Engineer: The target is nitrile hydratase from Lysobacter: MANQSQTLALLKGLAEDDALRARMETDPVATLAEFGFVVDPSIAPERVSLPSKEHLRENADKFARQLEATSGWIIFCR

The starting binder is: SNKRAAFSRSKDRMRKHYKKKGVDADEFIKIVDDNIDEDAEVVMAKLKAKVEEMKGDNPEGVIEAAAGILMVHTIINIFQPPN

In silico complex, binder last:
């Protein structure tokens, strides 16, 4: 279960850490789980193409808000 | 767009997955497909409204399907850039 701190850590990592970016691109389910995001592997994309580090930095607040809103609804569904 | 292509790859998997759980996900899939470029908050509001229409005897299953599909949209929207 992701909290605000985990969300910010994910986005910061994807903006700074090449090894994390590579893992995210090849296995988004497992990588998101490292930061507490539960994604159903039966429906999730198998790979993603990350935006640039600069794009993530420029949009970090917006993306954090979107991830937190989505994660909050999934938690509510329990 | 790249987002639409990515979501198209997931659509059949979503239908099959939720059909096994007794949930017809077609309405949720349509909402995301029609709003592929919209922010997660816009799509979430539309999915919540559709969930209220569909609940019936399996409210947890319907809610779970909508939330799972929303997460896929959010991942694609953030992590699959337009170009």
């Amino acid at each position: 279960m992701a909290n605000q701190s985990q969300t910010l850590a994910l986005l910061k990592g994807l903006a700074e850490d090449d090894a994390l970016r590579a893992r995210m691109e090849t296995d988004p389910v497992a990588t998101l789980a490292e930061f507490g995001f539960v994604v159903d592997p039966s429906i999730a994309p198998e790979r993603v193409s990350l935006p640039s580090k600069e794009h993530l930095r420029e949009n970090a607040d917006k993306f954090a808000r979107q991830l937190e809103a989505t994660s909050g609804w999934i938690i509510f569904c329990r | 767009s790249n987002k639409r292509a990515a979501f198209s790859r997931s659509k059949d998997r979503m239908r099959k997955h939720y059909k096994k759980k007794g949930v017809d996900a077609d309405e949720f899939i349509k909402i995301v497909d029609d709003n592929i470029d919209e922010d997660a908050e816009v799509v979430m509001a539309k999915l919540k409204a559709k969930v209220e229409e569909m609940k019936g005897d399996n409210p947890e299953g319907v809610i779970e399907a909508a939330a799972g599909i929303l997460m896929v949209h959010t991942i694609i929207n953030i992590f699959q850039p337009p170009n």

Analyst: Every structure and binding outcome here is computed, not measured.

Engineer: In the first trial, is binding lost with the binder mutations R13Q and L70F?

Analyst: Yes, predicted binding declines. Binder R13 hydrogen-bonds to the target's loop backbone at P41, S42 and A44, which the shorter glutamine only grazes. F70 adds contact with target A69, but the pair is dropped.

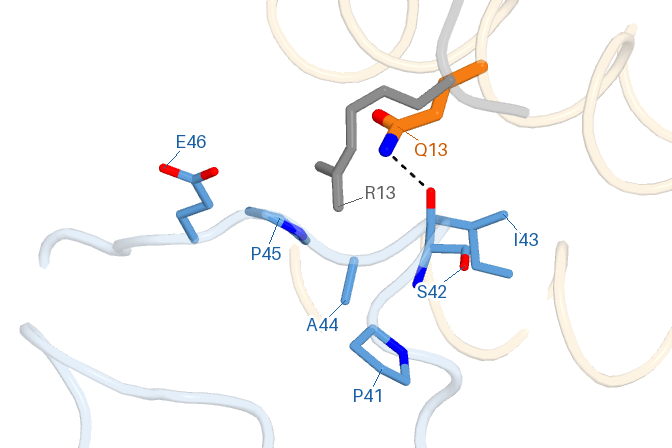
R13Q beside target residues P41 to E46, with the old side chain gray, the new one orange and the target's residues blue. Here and below, any dashes link polar atoms that lie close in one sampled model; some don't hold up in repeat predictions, and the text doesn't count them.

Engineer: Assuming the V51T variant were built, would it beat the parent sequence?

Analyst: Probably not; they're predicted to be about even. Threonine is close to valine in shape and rests on target W73 just as valine does. V51 stays.

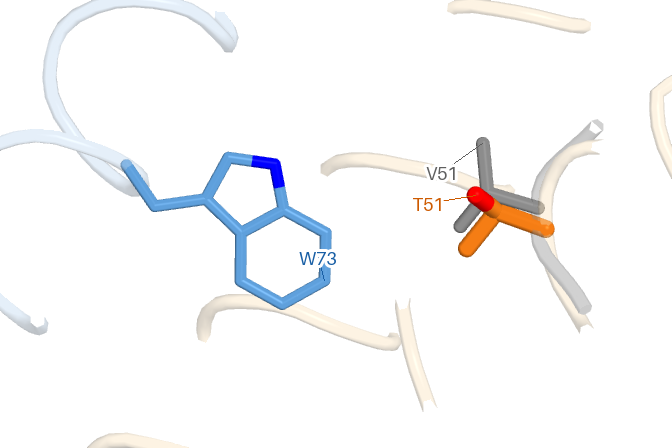
V51T beside target W73.

Engineer: If I63V and A66G were made, would binding suffer?

Analyst: No, predicted binding would actually improve, and both carry forward. In the binder's fourth helix, V63 still meets target C77, while G66 nearly loses touch with target W73. Smaller side chains may let the helix settle better, though the contacts don't establish that.

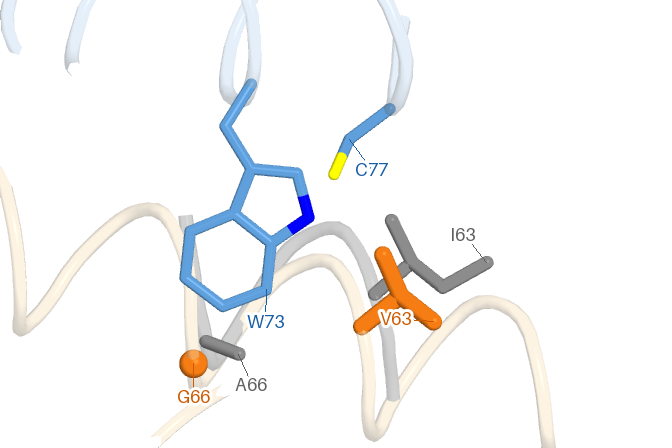
I63V and A66G beside target W73 and C77.

Engineer: Is binding lost with L47P, K48R and I76L?

Analyst: Yes, it's predicted to weaken. R48 leaves target W73 for F76 and C77, while P47 and L76 keep their predecessors' partners. Proline may disturb the binder's third helix, but its effect isn't isolated.

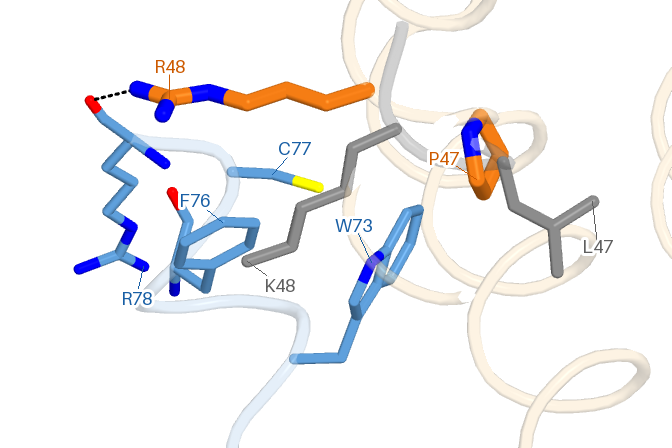
L47P and K48R near target W73, F76 and C77.

Engineer: Would a variant with I78W and Q80A beat the parent sequence?

Analyst: Probably not; it's predicted to fall far short. Binder I78 fits against target F63 and L67. Tryptophan, perhaps too bulky, loses L67 and reaches target N59, K62 and Q66. A80 gives up glutamine's contact with target V48.

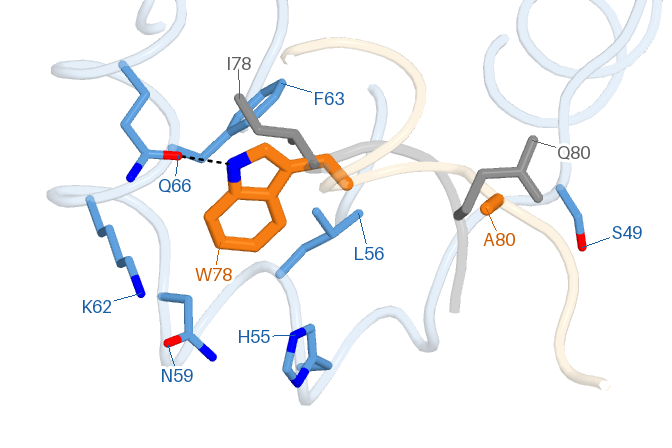
I78W and Q80A near target S49, N59, K62, F63 and Q66.

Engineer: If M71I were made, would binding suffer?

Analyst: Yes, severely, in the prediction. Both residues touch target V39, T70 and I74, but binder A40 loses its backbone hydrogen bond to target Q66, and binder A67 loses target I74. Methionine's flexible, unbranched chain may fit where a branched one shifts its neighbors.

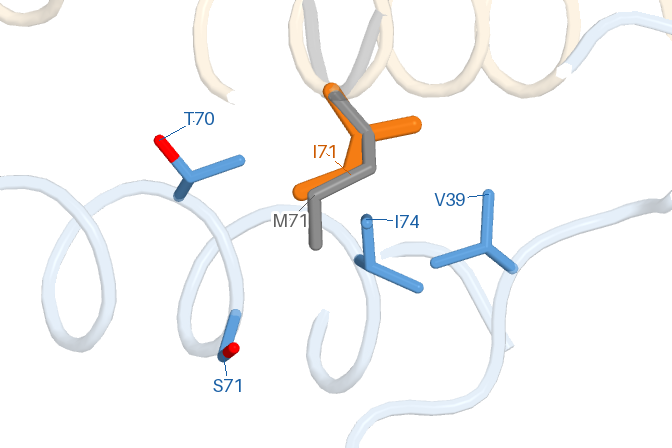
M71I among target V39, T70 and I74.

Engineer: Is binding lost with V63E?

Analyst: No, the prediction is a gain, and E63 joins the parent sequence. Valine touches only target C77. Glutamate keeps that, reaches target W73 and F76, and hydrogen-bonds to W73. Its length and its ability to accept a bond from the indole NH probably both help.

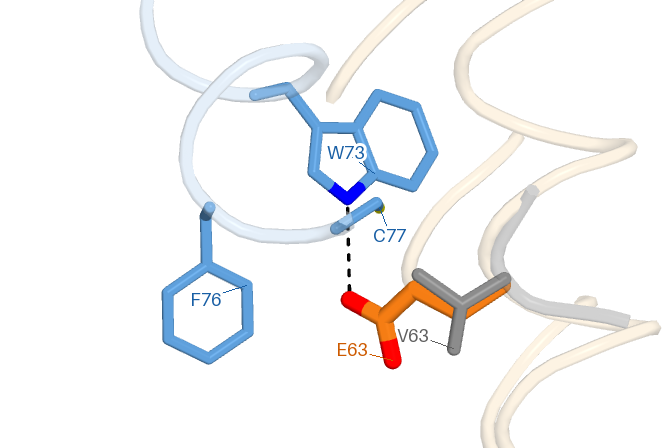
V63E beside target W73, F76 and C77.

Engineer: Would R13Q, A67Q and N77L together beat the parent sequence?

Analyst: Probably not; predicted binding falls short. Q13 again forfeits arginine's hydrogen bonds to the target loop, and Q67's new bond to the target W73 backbone apparently doesn't compensate. Binder position 77 only brushes target Q66 either way.

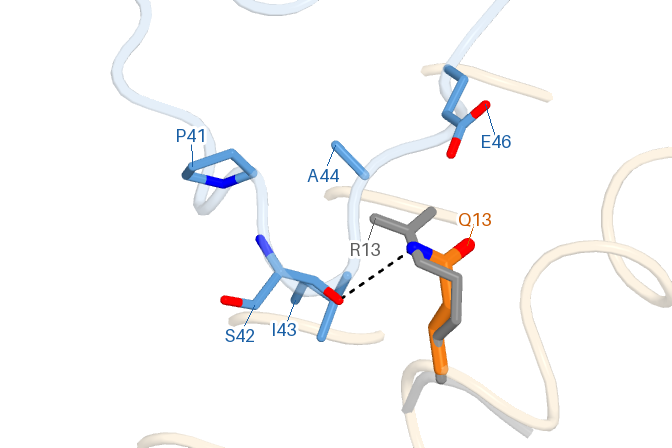
R13Q beside target P41, S42, I43, A44 and E46.

Engineer: If D39E, E41D and K48M were made, would binding suffer?

Analyst: Yes, it's expected to. E39 forms a salt bridge with target K62, but the shorter D41 loses both the bridge to target R65 and contact with Q66, suggesting that reach matters as well as charge. M48 stays on target W73.

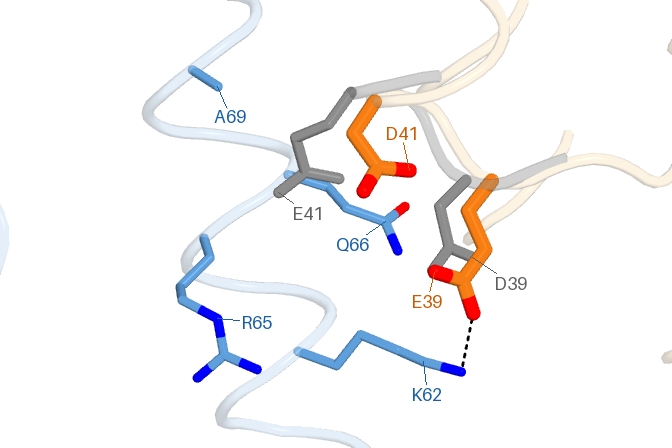
D39E and E41D near target K62, R65 and Q66.

Engineer: Is binding lost with H17R, A40Q and M71Y?

Analyst: Yes, predicted binding declines sharply. That is despite R17 forming a salt bridge with target D40 and Q40 hydrogen-bonding to target T70. Y71 keeps methionine's partners, but its rigid ring may fit poorly, which would agree with the M71I trial.

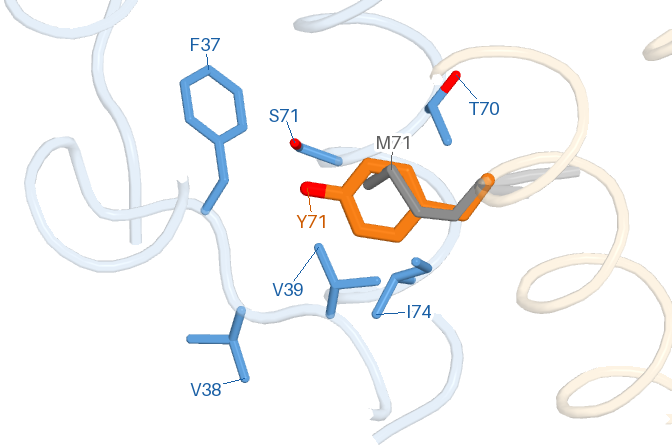
M71Y among target V39, T70 and I74.

Engineer: Assuming a variant with K3R, H17K and V72T were built, would it beat the parent sequence?

Analyst: Most likely, yes, by the prediction, so all three carry forward. K17 turns histidine's hydrogen bond with target D40 into a salt bridge. T72 replaces valine's nonpolar contact with target I43 with a hydrogen bond to its backbone. Position 3 has no lasting target contact either way. The polar pairings plausibly help, but neither is tested alone.

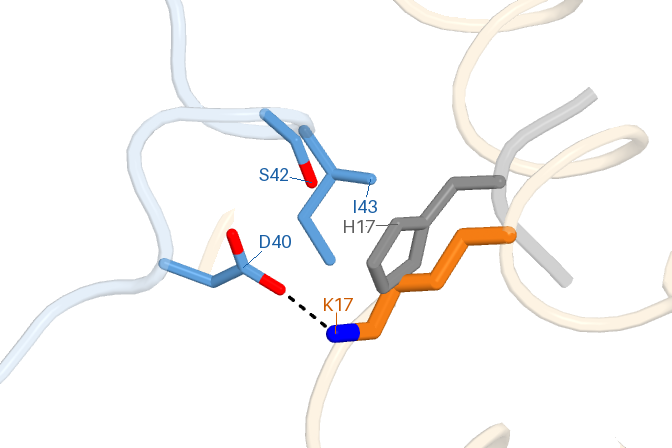
H17K beside target D40, S42 and I43.

Engineer: If I76D and F79V were made, would binding suffer?

Analyst: Yes, predicted binding would suffer badly. Binder F79 fills a hydrophobic pocket of target L11, L14, M24, V48, L50 and L67, and valine reaches only V48 and L50. D76 loses isoleucine's contact with target P45. Both probably leave nonpolar surface uncovered.

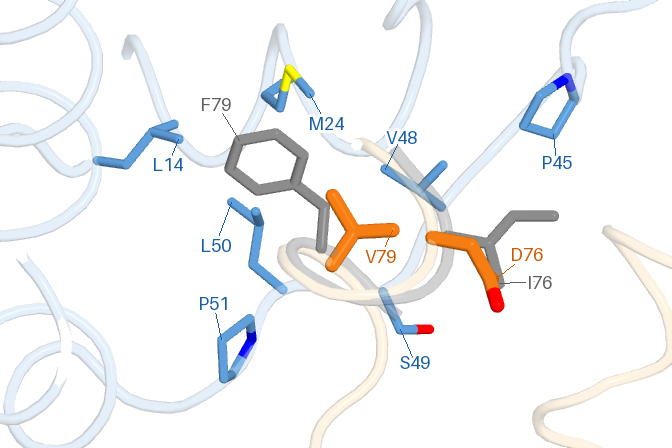
I76D and F79V near target L14, M24, P45, V48 and L50.

Engineer: Is binding lost with E64R and F79Y?

Analyst: Yes, the predicted decline is large. R64 gains a hydrogen bond to the target C77 backbone, but Y79 loses target L11 and L67. Its hydroxyl may be unwelcome in so oily a pocket.

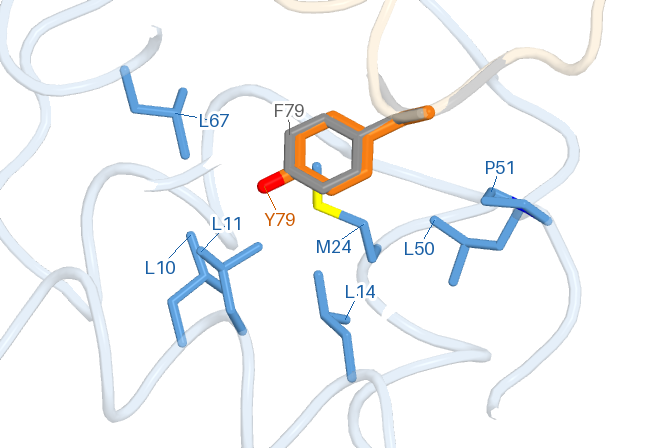
F79Y among target L11, L14, M24, L50 and L67.

Engineer: Would M44Q with A67Q beat the parent sequence?

Analyst: Probably not; it's computed to be far weaker. Q44 hydrogen-bonds to the target A69 backbone but loses methionine's contact with target W73, and binder L47 loses W73 too. Q67 adds target C77. Less nonpolar cover on the tryptophan may be the cost.

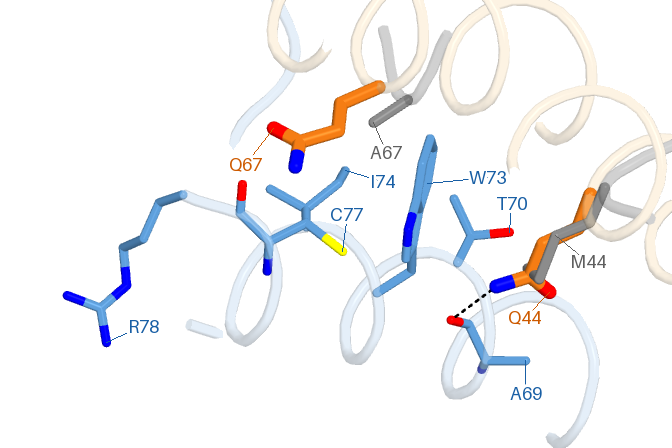
M44Q and A67Q near target A69, W73, I74 and C77.

Engineer: If R13V, G66N and I78L were made, would binding suffer?

Analyst: Yes, the predicted loss is steep. Valine can't keep binder R13's hydrogen bond to target S42 or its salt bridge with target E46. N66 hardly meets the target, and L78 still touches target F63 and L67, so the contacts may not explain the whole drop.

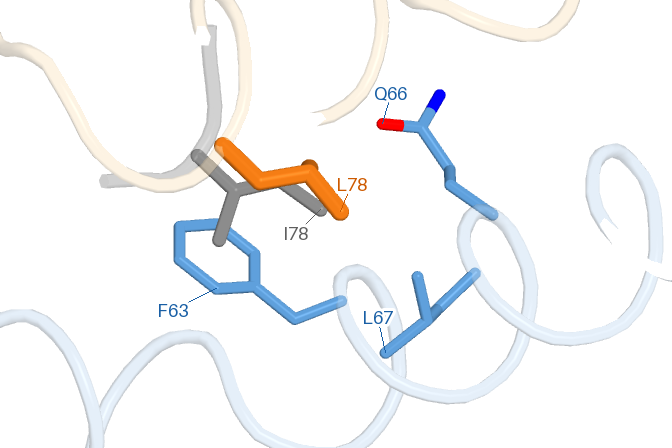
I78L beside target F63, Q66 and L67.

Engineer: Is binding lost with A40E?

Analyst: Yes, modelled binding declines. E40 touches target Q66 as alanine does, but binder D39 loses its salt bridge with target K62, and binder E41 leaves Q66. A third consecutive acidic residue may unsettle its neighbors.

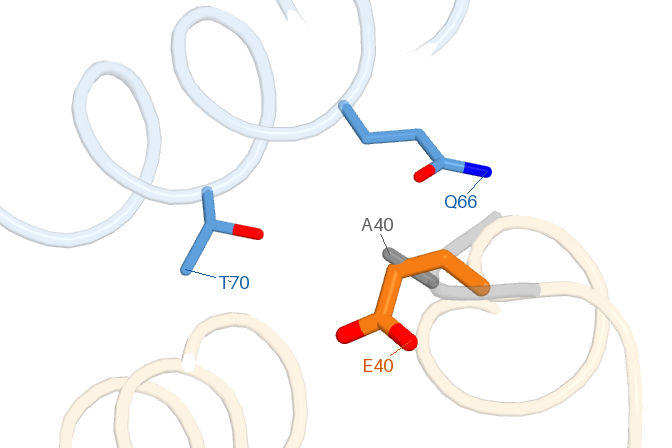
A40E beside target Q66 and T70.

Engineer: Would a variant with A67G, T74V and P81D beat the parent sequence?

Analyst: Probably not; it's predicted to fall short. G67 loses target I74 and most of its contact with W73. V74 lacks threonine's hydroxyl for bonding to target T70, and also loses target L67. D81 trades contact with target L50 for a backbone bond to S49. Any of these could contribute.

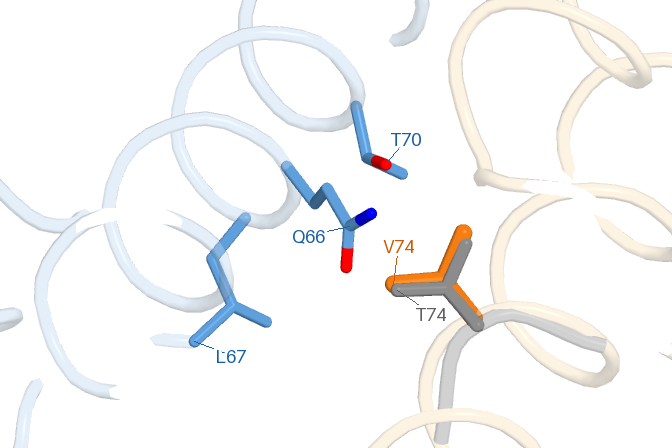
T74V beside target Q66, L67 and T70.

Engineer: If M14Y were made, would binding suffer?

Analyst: Yes, it's expected to weaken. Tyrosine lies against target I43 as methionine does, but binder Y18 loses I43 and binder K17 has less contact with target D40. The ring may crowd this face of the first helix.

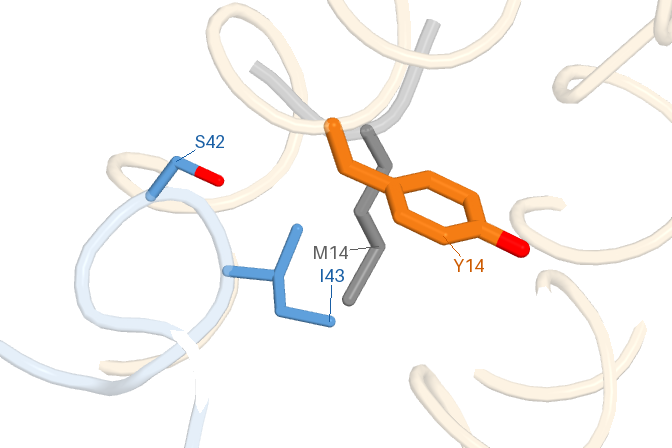
M14Y beside target S42 and I43.

Engineer: Which design is best overall?

Analyst: The one carrying K3R, H17K, I63E, A66G and V72T. It's predicted to bind far better than the start, with a confidently modelled interface.

Its sequence is: SNRRAAFSRSKDRMRKKYKKKGVDADEFIKIVDDNIDEDAEVVMAKLKAKVEEMKGDNPEGVEEAGAGILMTHTIINIFQPPN

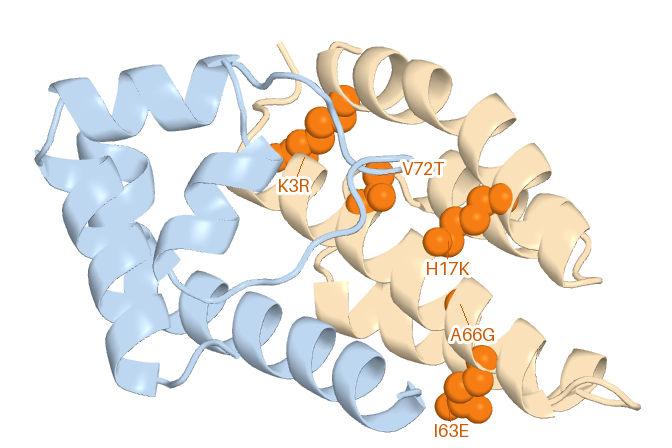
The final complex, with the target pale blue, the binder pale orange and side chains that differ from the start as orange spheres.

Engineer: What does this target want from a binder?

Analyst: The predictions favor a closely fitted hydrophobic core on the binder's fourth helix: F79 in the target's leucine-rich pocket, I78 against target F63 and L67, and flexible M71 against target V39, T70 and I74. Binder M44, L47, A67 and L70 give target W73 nonpolar cover, while E63 offers it a hydrogen bond.

Around that core, they favor polar groups that reach specific partners. Binder R13 and K17 pair with target E46 and D40, and binder D39 and E41 with target K62 and Q66. Binder threonines 72 and 74 bond to the target's I43 backbone and T70.

They disfavor branching at binder position 71, a ring at 14 and glutamate at 40. On weaker evidence, from combined mutations, they also disfavor replacing R13, I78 or F79, or putting proline in the third helix. Throughout, an added hydrogen bond is no guarantee of better predicted binding when existing contacts are lost.